# Mutating a minibinder against serine acetyltransferase

The target is a serine acetyltransferase from Bacillota, or possibly one domain of it, and the binder is a 68-residue minibinder with three helices.

Target sequence: MKLFYFIYNWSRKFKGGVFLLRVLYGFECPRKAKIGKNVNFEHRGMGTVVSSNAIIGDNVTIQHHVTLGIKNDDDRIIIGENCFIGAYAFILGNVKIGANSKIGAGTMVLHDVPAGSTVVNPVELKFLASKEDVQ

Starting design: MSPEEIRRNLREFSPEDLTILIDAIRYYLRLAENGEDMGDYVADEEDVASARNVLAIARDVLAEKLSQ

Predicted starting complex, target first:
């Protein structure tokens, strides 16, 4: 815990710290990303990729393997304060997540989310027949 | 971070965590100073100086803890 936070805080001023986050934790968090106070990167940011244009508000929790990605240089991901971003969430493009929102695990978010929302994937399991597929 | 802030933070570390940090910085410096492949990262003089500064302080703090 203390080692991760030291390197993370150091990386906000020292680009080599970004390199160390990648090597030690598998965490991509560039210095240009604007990250608020008390942001919790669970599992030391394992598998998480934060774009350089991201703005993350105060008191946000980001679980592991979260992608905050852009397609164009002017795209920006804005995550409002007090949000919870579930593991393997994929947020792509020019997207604003309103404050106090919860993004469920594995959710793909391509559009703005209103404040106070809870967003989940509607997942339906398909059980395939064994080697005797329907004929 | 100032040298005083760095020292204060590192004094909270166990000797084991200090050793991990020291080894990580030494690895970084070896790559950066020898011009080795670091992927899309390119170290500049300010980065190397910052890493050397933290390394020196971490070694001082570790030595301090081991002498107690």
């Amino acid at each position: 815990m203390k080692l991760f936070y030291f390197i993370y805080n150091w990386s906000r001023k020292f680009k080599g710290g970004v390199f160390l986050l990648r090597v030690l934790y598998g965490f991509e968090c560039p210095r240009k990303a604007k990250i608020g106070k008390n942001v919790n990167f669970e599992h030391r940011g394992m598998g998480t990729v934060v774009s350089s244009n991201a703005i993350i508000g105060d008191n946000v929790t980001i679980q592991h393997h979260v992608t905050l990605g852009i397609k164009n240089d002017d795209d920006r991901i804005i995550i409002g304060e007090n949000c919870f971003i579930g593991a393997y969430a994929f947020i792509l493009g020019n997207v604003k997540i309103g404050a106090n929102s919860k993004i469920g695990a594995g959710t793909m978010v391509l559009h703005d989310v209103p404040a106070g929302s809870t967003v989940v994937n509607p997942v339906e399991l398909k059980f395939l027949a064994s080697k005797e597929d329907v004929q | 971070m100032s040298p005083e802030e760095i020292r204060r933070n590192l004094r909270e570390f166990s000797p084991e965590d200090l050793t991990i940090l020291i080894d990580a910085i030494r690895y970084y410096l070896r790559l950066a100073e020898n011009g080795e492949d670091m992927g899309d990262y390119v170290a500049d003089e300010e980065d190397v100086a910052s890493a050397r500064n933290v390394l020196a302080i971490a070694r001082d703090v570790l030595a301090e803890k081991l002498s107690q």

The binder lies against a largely hydrophobic, helical stretch at the target's N-terminus. Its first helix rests on target Phe6, and its second runs across Leu3, Ile7, Trp10, Phe19 and Leu24. The following loop and third helix meet target Phe14, Lys15 and Gly16, while acidic binder residues pair with Lys2, Lys15 and Arg22.

All structures and effects described here come from computation, with no experimental measurement. Each trial mutates the baseline, meaning the best design so far.

## Trial 1: M1I+E12Y+I20E+D47Q

Benchmarked against the baseline, M1I+E12Y+I20E+D47Q ranks lower for predicted binding. The variant has no reliable pose, so only the old contacts can guide us. Binder Glu12 and Asp47 give up the charges that pair with target Lys2 and Lys15, and a charge replaces Ile20 beside target Leu3. Binder Met1, which lies on target Phe6 and Trp10, also changes shape. Any of these could contribute.

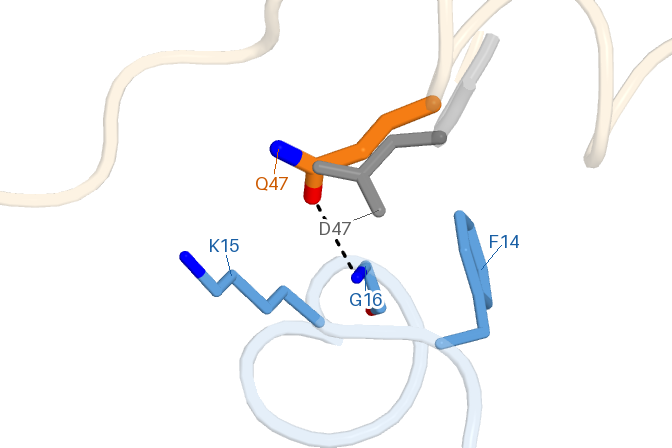
D47Q near target Phe14, Lys15 and Gly16, with the old side chain in gray, the new one in orange and target residues in blue. Each close-up shows one of several predicted models, with close polar atoms joined by dashes; the discussion ignores those that don't recur across predictions.

## Trial 2: D60E

Per the model, binding after D60E moves neither up nor down appreciably. This third-helix position makes no lasting target contact with either side chain, and the charge is conserved. The baseline stays.

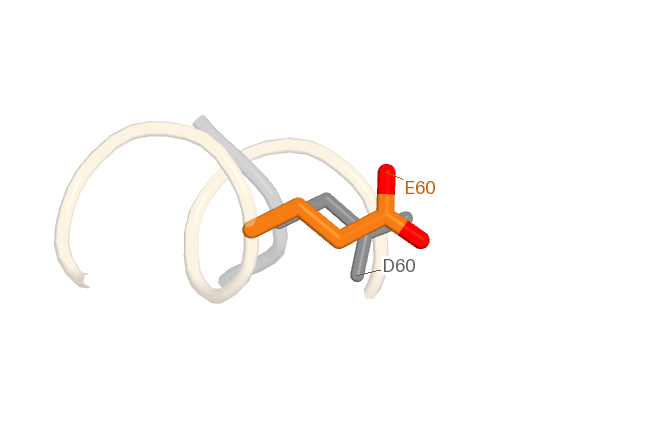
D60E, with no target residue close enough to draw.

## Trial 3: Y28V

Under Y28V, predicted affinity falls, and the model cannot place the binder with confidence. In the baseline, Tyr28 reaches from the second helix to target Phe14, Gly16 and Phe19. Valine is probably too short to cover that surface, and it is also less suited to a helix.

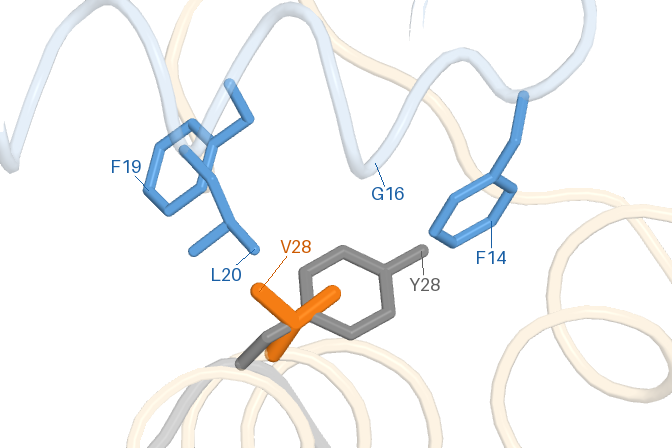
Y28V beside target Phe14, Gly16, Phe19 and Leu20.

## Trial 4: I20V+L21D+Y41N+A51M

With I20V+L21D+Y41N+A51M, recognition of the target is expected to deteriorate sharply. No dependable pose emerges. L21D is a plausible cause, placing a carboxylate where leucine nestles among target Leu3, Phe6 and Ile7. However, the binder also loses the Tyr41 ring at target Lys15, Gly16 and Phe19, shortens its side chain at Leu3 and adds bulk at Phe14, so the blame cannot be divided.

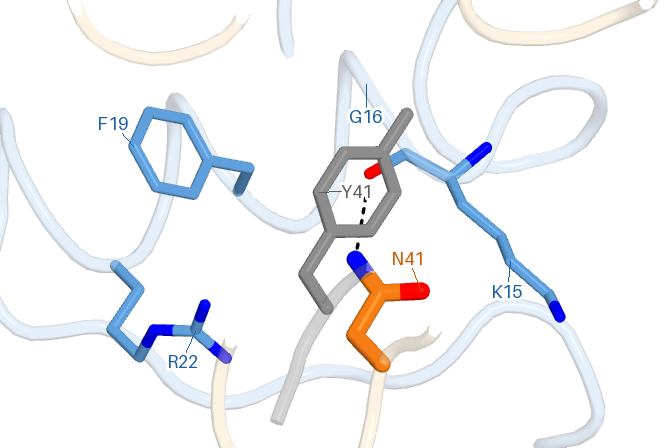
Y41N near target Lys15, Gly16, Phe19 and Arg22.

## Trial 5: E12R+F13D+L21M+A24L

For the E12R+F13D+L21M+A24L variant, modelled binding is far worse, and the pose is uncertain. E12R turns the partner of target Lys2 into a like charge, while F13D replaces a ring lying on target Lys2, Leu3 and Phe6 with an acid. The other two mutations reshape the second helix's hydrophobic face, where the binder's small Ala24 meets target Leu24. Repulsion, lost packing and crowding are all possible.

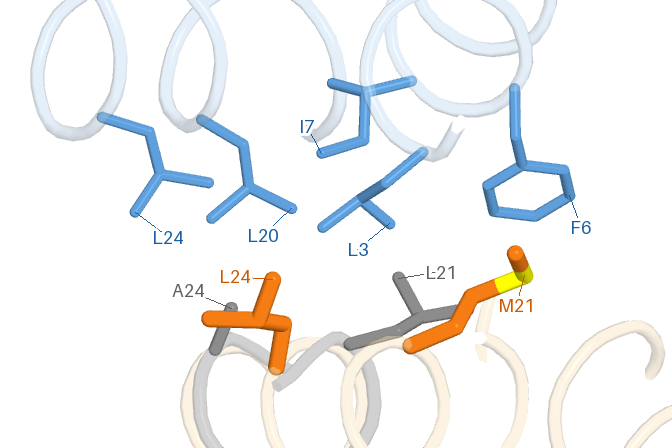
L21M+A24L facing target Leu3, Phe6, Ile7, Leu20 and Leu24.

## Trial 6: D47L

D47L seems to diminish predicted affinity greatly, leaving no trustworthy pose. Asp47, in the binder's third helix, touches target Phe14 and holds Lys15 through both a salt bridge and a hydrogen bond to its backbone. Leucine can make neither polar interaction. This single mutation suggests that the site needs a hydrogen-bond acceptor, probably a charged one.

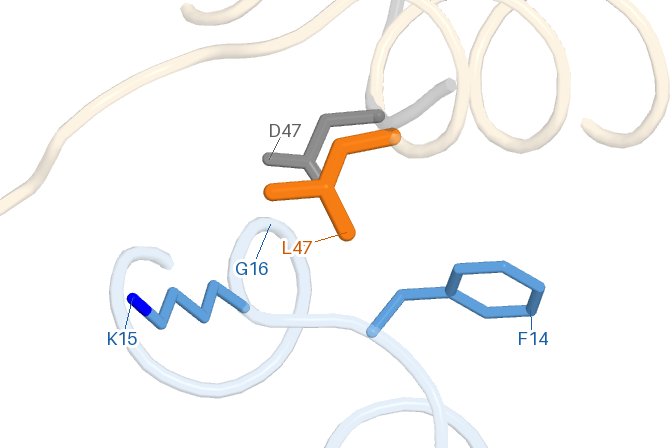
D47L beside target Phe14, Lys15 and Gly16.

## Trial 7: V42P

Compared with the baseline, V42P ranks far higher for predicted binding. Val42, in the loop before the third helix, has no steady hold on the target, whereas the backbone of Pro42 hydrogen-bonds to target Lys15. A change in loop shape may bring that backbone into reach.

Contacts shift elsewhere too. Binder Asn9 and Phe13 pick up target Met1, binder Ile20 moves from target Leu3 to Leu24, and binder Glu12 loses its salt bridge to Lys2. V42P becomes the baseline.

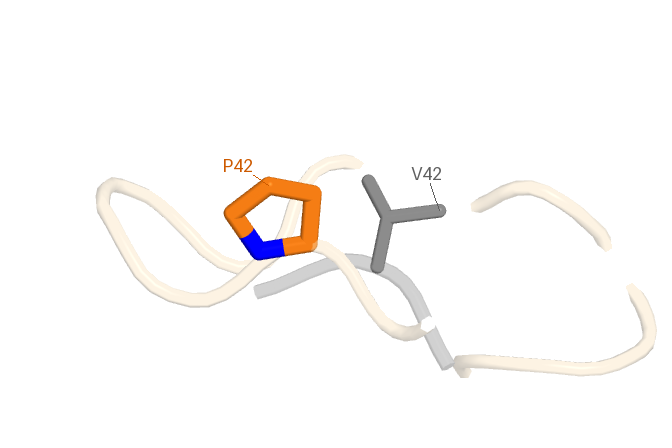
V42P, with no target residue near enough to be shown.

## Trial 8: N9E

Per the model, N9E leaves binding about level. On the first helix, Glu9 keeps the contact with target Phe6 but lets go of target Met1. Binder Glu12 and Ile20 regain contact with target Lys2 and Leu3, while binder Met1 leaves Trp10. These exchanges bring no net gain, and Asn9 stays.

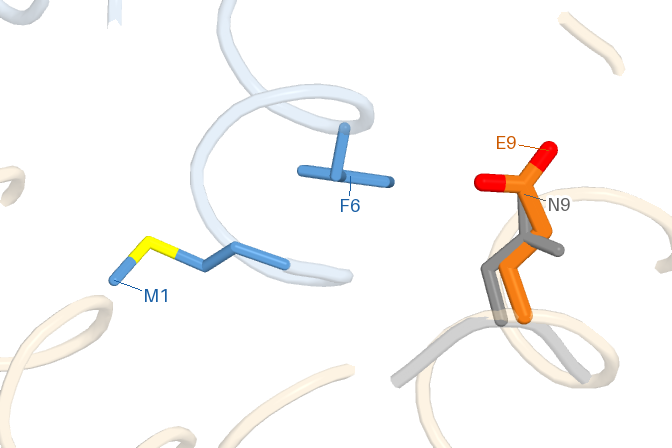
N9E near target Met1 and Phe6.

## Trial 9: F13L

Under F13L, the computed affinity rises. The binder's loop residue Phe13 touches target Met1, Lys2, Leu3 and Phe6, while leucine touches only Lys2 and Leu3. The salt bridge from binder Glu12 to Lys2 returns, however. A smaller hydrophobic side chain may let this corner settle better, showing that a wider spread of contacts need not mean a better fit. F13L joins the baseline.

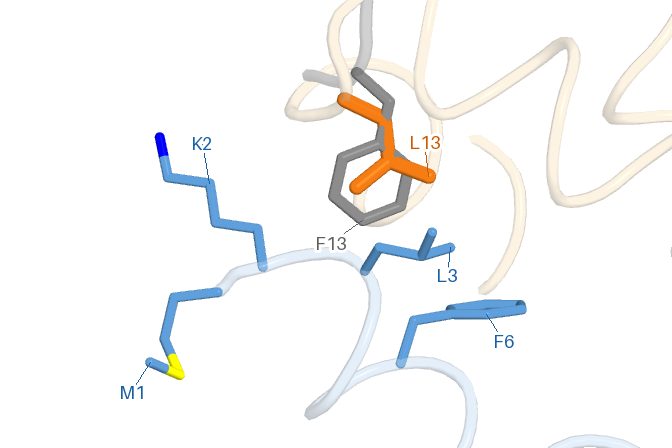
F13L beside target Met1, Lys2, Leu3 and Phe6.

## Trial 10: Y41F

Should Y41F be made, recognition is predicted to continue much as before. In the current pose, the binder's loop residue Tyr41 lies against target Val18 and Arg22 and hydrogen-bonds to Glu28. Phenylalanine lacks the hydroxyl and only grazes target Lys15. New salt bridges, from binder Asp40 to target Arg22 and binder Asp47 to target Arg31, may compensate. Tyr41 is retained.

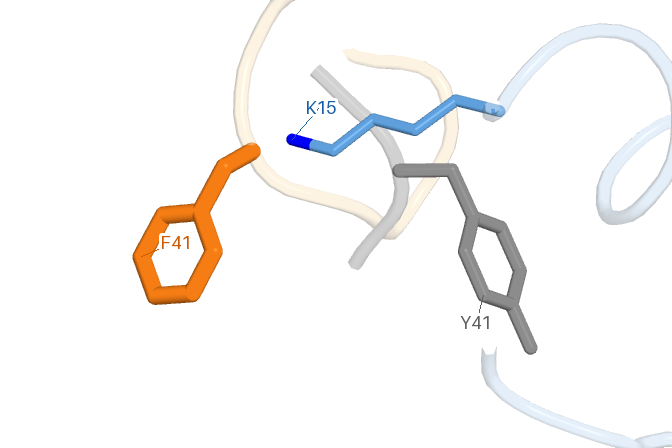
Y41F near target Lys15, with the old binder laid onto the new pose.

## Trial 11: R11E+P42A+A43P+V54I

For the R11E+P42A+A43P+V54I variant, the modelled interface binds better. Ala42 preserves the backbone hydrogen bond to target Lys15, so that bond does not require proline at position 42. Neither position 11 nor 43 contacts the target steadily, before or after. In the third helix, Ile54 keeps valine's contacts with target Phe6 and Trp10 and may fill the space more fully. Binder Tyr41 gains target Phe19 but loses its bond to Glu28.

No mutation can be credited alone, and all four pass into the baseline.

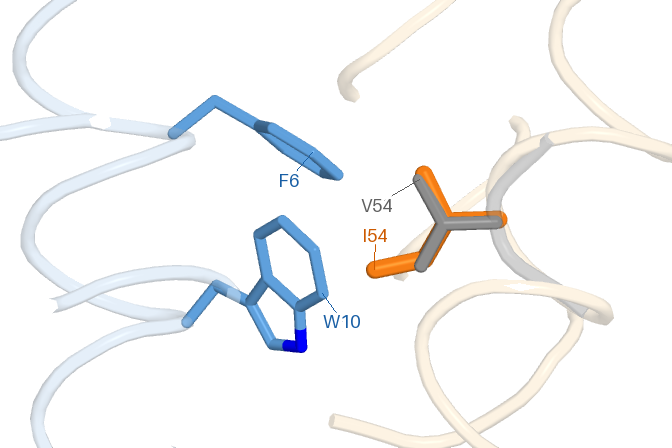
V54I against target Phe6 and Trp10.

## Trial 12: N9I

N9I seems to leave predicted affinity intact. Isoleucine touches target Phe6 just as asparagine does. Since glutamate is tolerated too, this position appears indifferent to polarity, and the baseline is unchanged.

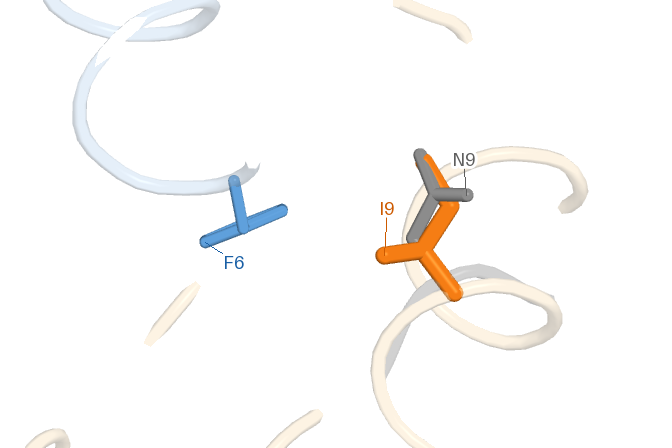
N9I beside target Phe6.

## Trial 13: A42R

Set against the baseline, A42R ranks about equally for predicted binding. The hydrogen bond to target Lys15 persists, as suits an interaction made by the binder's backbone, although binder Met38 slips off target Phe19. The long, charged side chain adds no contact, and Ala42 stays.

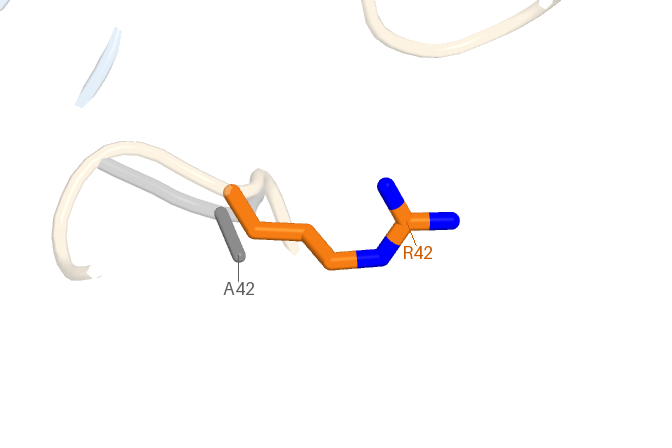
A42R, with no target residue within drawing range.

## Trial 14: L10F

In the model, binding after L10F barely moves. Both side chains extend from the first helix onto target Phe6, and binder Ile20 loses touch with target Leu3. The ring evidently fits but offers no advantage, so Leu10 remains.

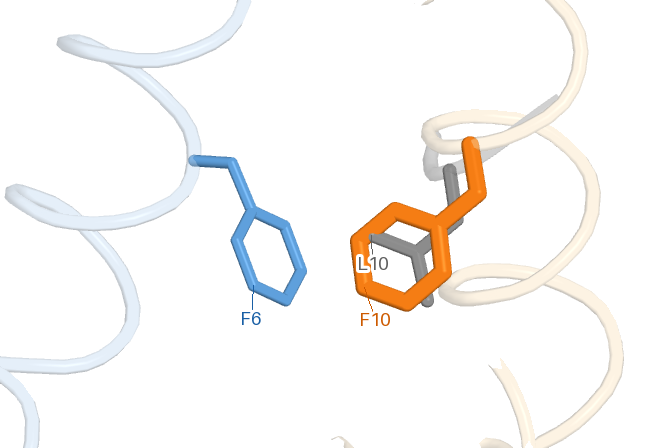
L10F next to target Phe6.

## Trial 15: L10K

Under L10K, expected affinity drops. Lysine still reaches target Phe6, but binder Met1 no longer does, and binder Glu12 loses its salt bridge to target Lys2. Taken with the tolerated phenylalanine, this suggests that position 10 needs a nonpolar side chain.

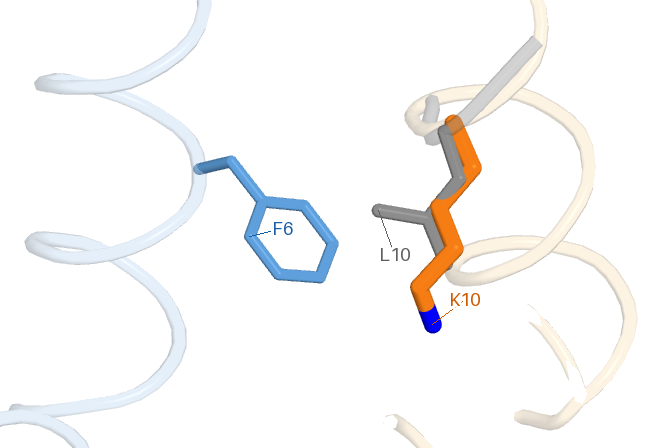
L10K next to target Phe6.

## Trial 16: L21Y

With L21Y, predicted recognition deteriorates greatly. Tyrosine keeps leucine's contacts with target Leu3, Phe6 and Ile7 and adds Trp10 and Leu20, yet binder Ile6 and Ile54 both come away from Phe6. The larger residue probably wedges into the centre of the interface and disrupts its neighbours' packing.

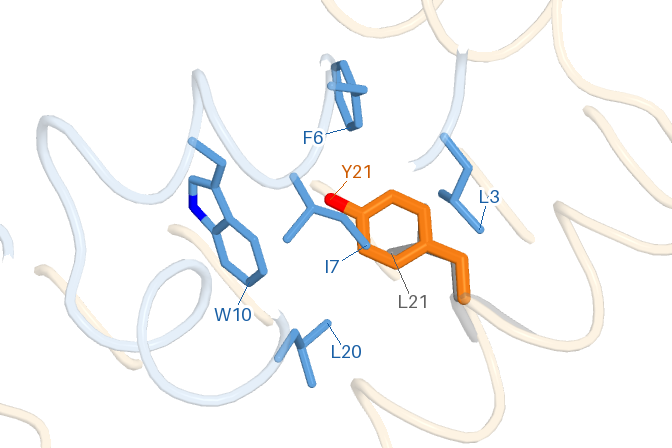
L21Y among target Leu3, Phe6, Ile7, Trp10 and Leu20.

## Trial 17: L13E+Y28W+L31I+D40N

For the L13E+Y28W+L31I+D40N variant, computed binding is much worse. Binder Glu13 gains a hydrogen bond to the backbone of target Leu3 but brings a charge to a hydrophobic contact. Binder Trp28 reaches target Lys15 but lacks the bond that Tyr28 now makes to the Gly16 backbone. Positions 31 and 40 keep their contacts, while binder Ile20 and Met38 lose target Leu3 and Phe19. The changes at 13 and 28 are plausible causes, though neither is isolated.

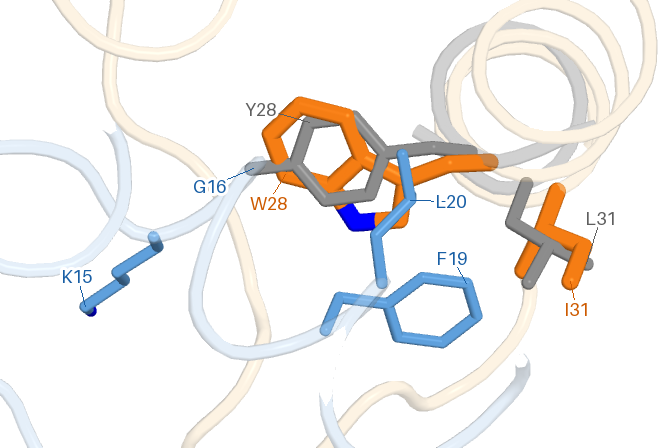
Y28W+L31I near target Lys15, Gly16, Phe19 and Leu20.

## Trial 18: I6M+L13R+D17E+I25P

I6M+L13R+D17E+I25P appears to weaken modelled affinity severely. Binder Met6 and Glu17 maintain contact with target Phe6 and Leu3 respectively, but Arg13 only brushes Lys2 and Leu3. Pro25 still touches target Trp10 and adds Leu20, yet proline may distort the second helix. Consistent with that, binder Ala24 loses target Leu24 and Tyr28 loses its bond to Gly16. The individual effects remain unresolved.

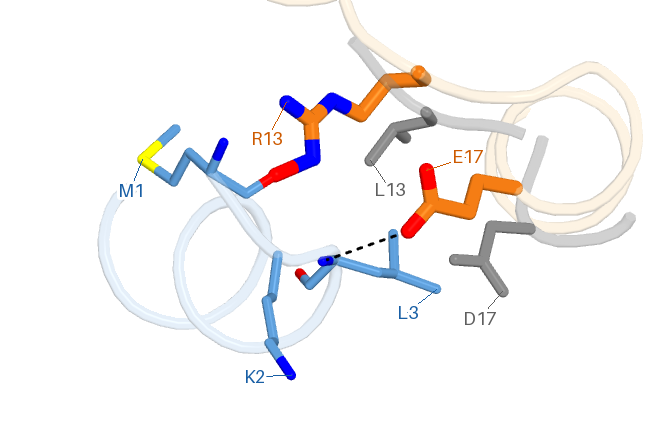
L13R+D17E near target Met1, Lys2 and Leu3.

## Trial 19: D23A

Benchmarked against the baseline, D23A ranks about the same for predicted binding. Although it lies in the second helix, neither side chain engages the target consistently, which probably explains why the charge is dispensable. The baseline stands.

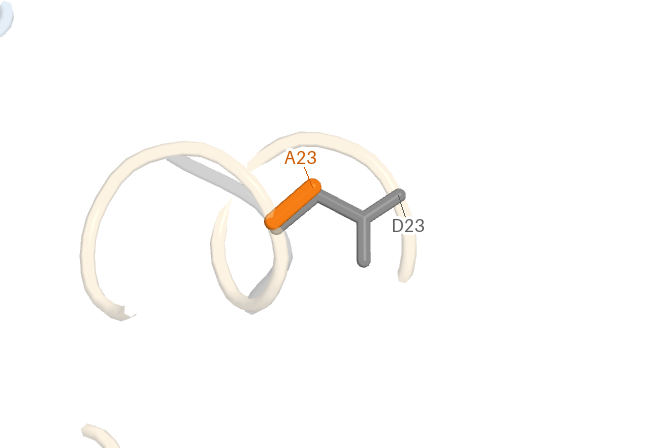
D23A, with no target residue close enough to appear.

## The final design

The best design comes from trial 11 and differs from the start by R11E+F13L+V42A+A43P+V54I. Its predicted binding is far better than the starting design's, and its interface is modelled with confidence.

Final sequence: MSPEEIRRNLEELSPEDLTILIDAIRYYLRLAENGEDMGDYAPDEEDVASARNILAIARDVLAEKLSQ

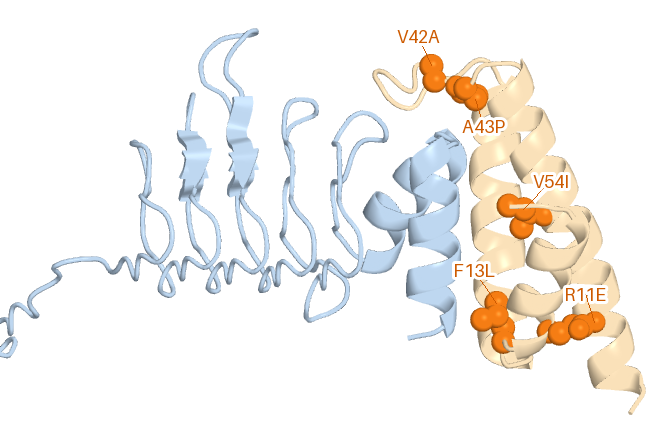
The whole final complex, with the target in pale blue, the binder in pale orange and side chains that differ from the start as orange spheres.

## What this target wants from a binder

The predictions favor closely fitted hydrophobic side chains over target Leu3, Phe6, Ile7 and Trp10. On the binder, that means leucine at 21, leucine or phenylalanine at 10, and leucine in preference to phenylalanine at 13. Ile25 and Ile54 complete this patch, though neither is tested alone. Tyr28 covers target Gly16 and Phe19 and bonds to the Gly16 backbone.

Around target Lys15, the predictions favor polar anchors: a loop that offers the backbone of binder residue 42, and Asp47, which in the final design bonds to the Lys15 backbone and pairs with target Arg31. Binder positions 9, 23 and 60 tolerate the substitutions tried.

The models argue against a bulky ring at 21, a positive charge at 10, a short side chain at 28 and a hydrophobic one at 47. Charges at 13 or 21 and proline at 25 also look unfavorable, although that evidence comes only from combined mutations.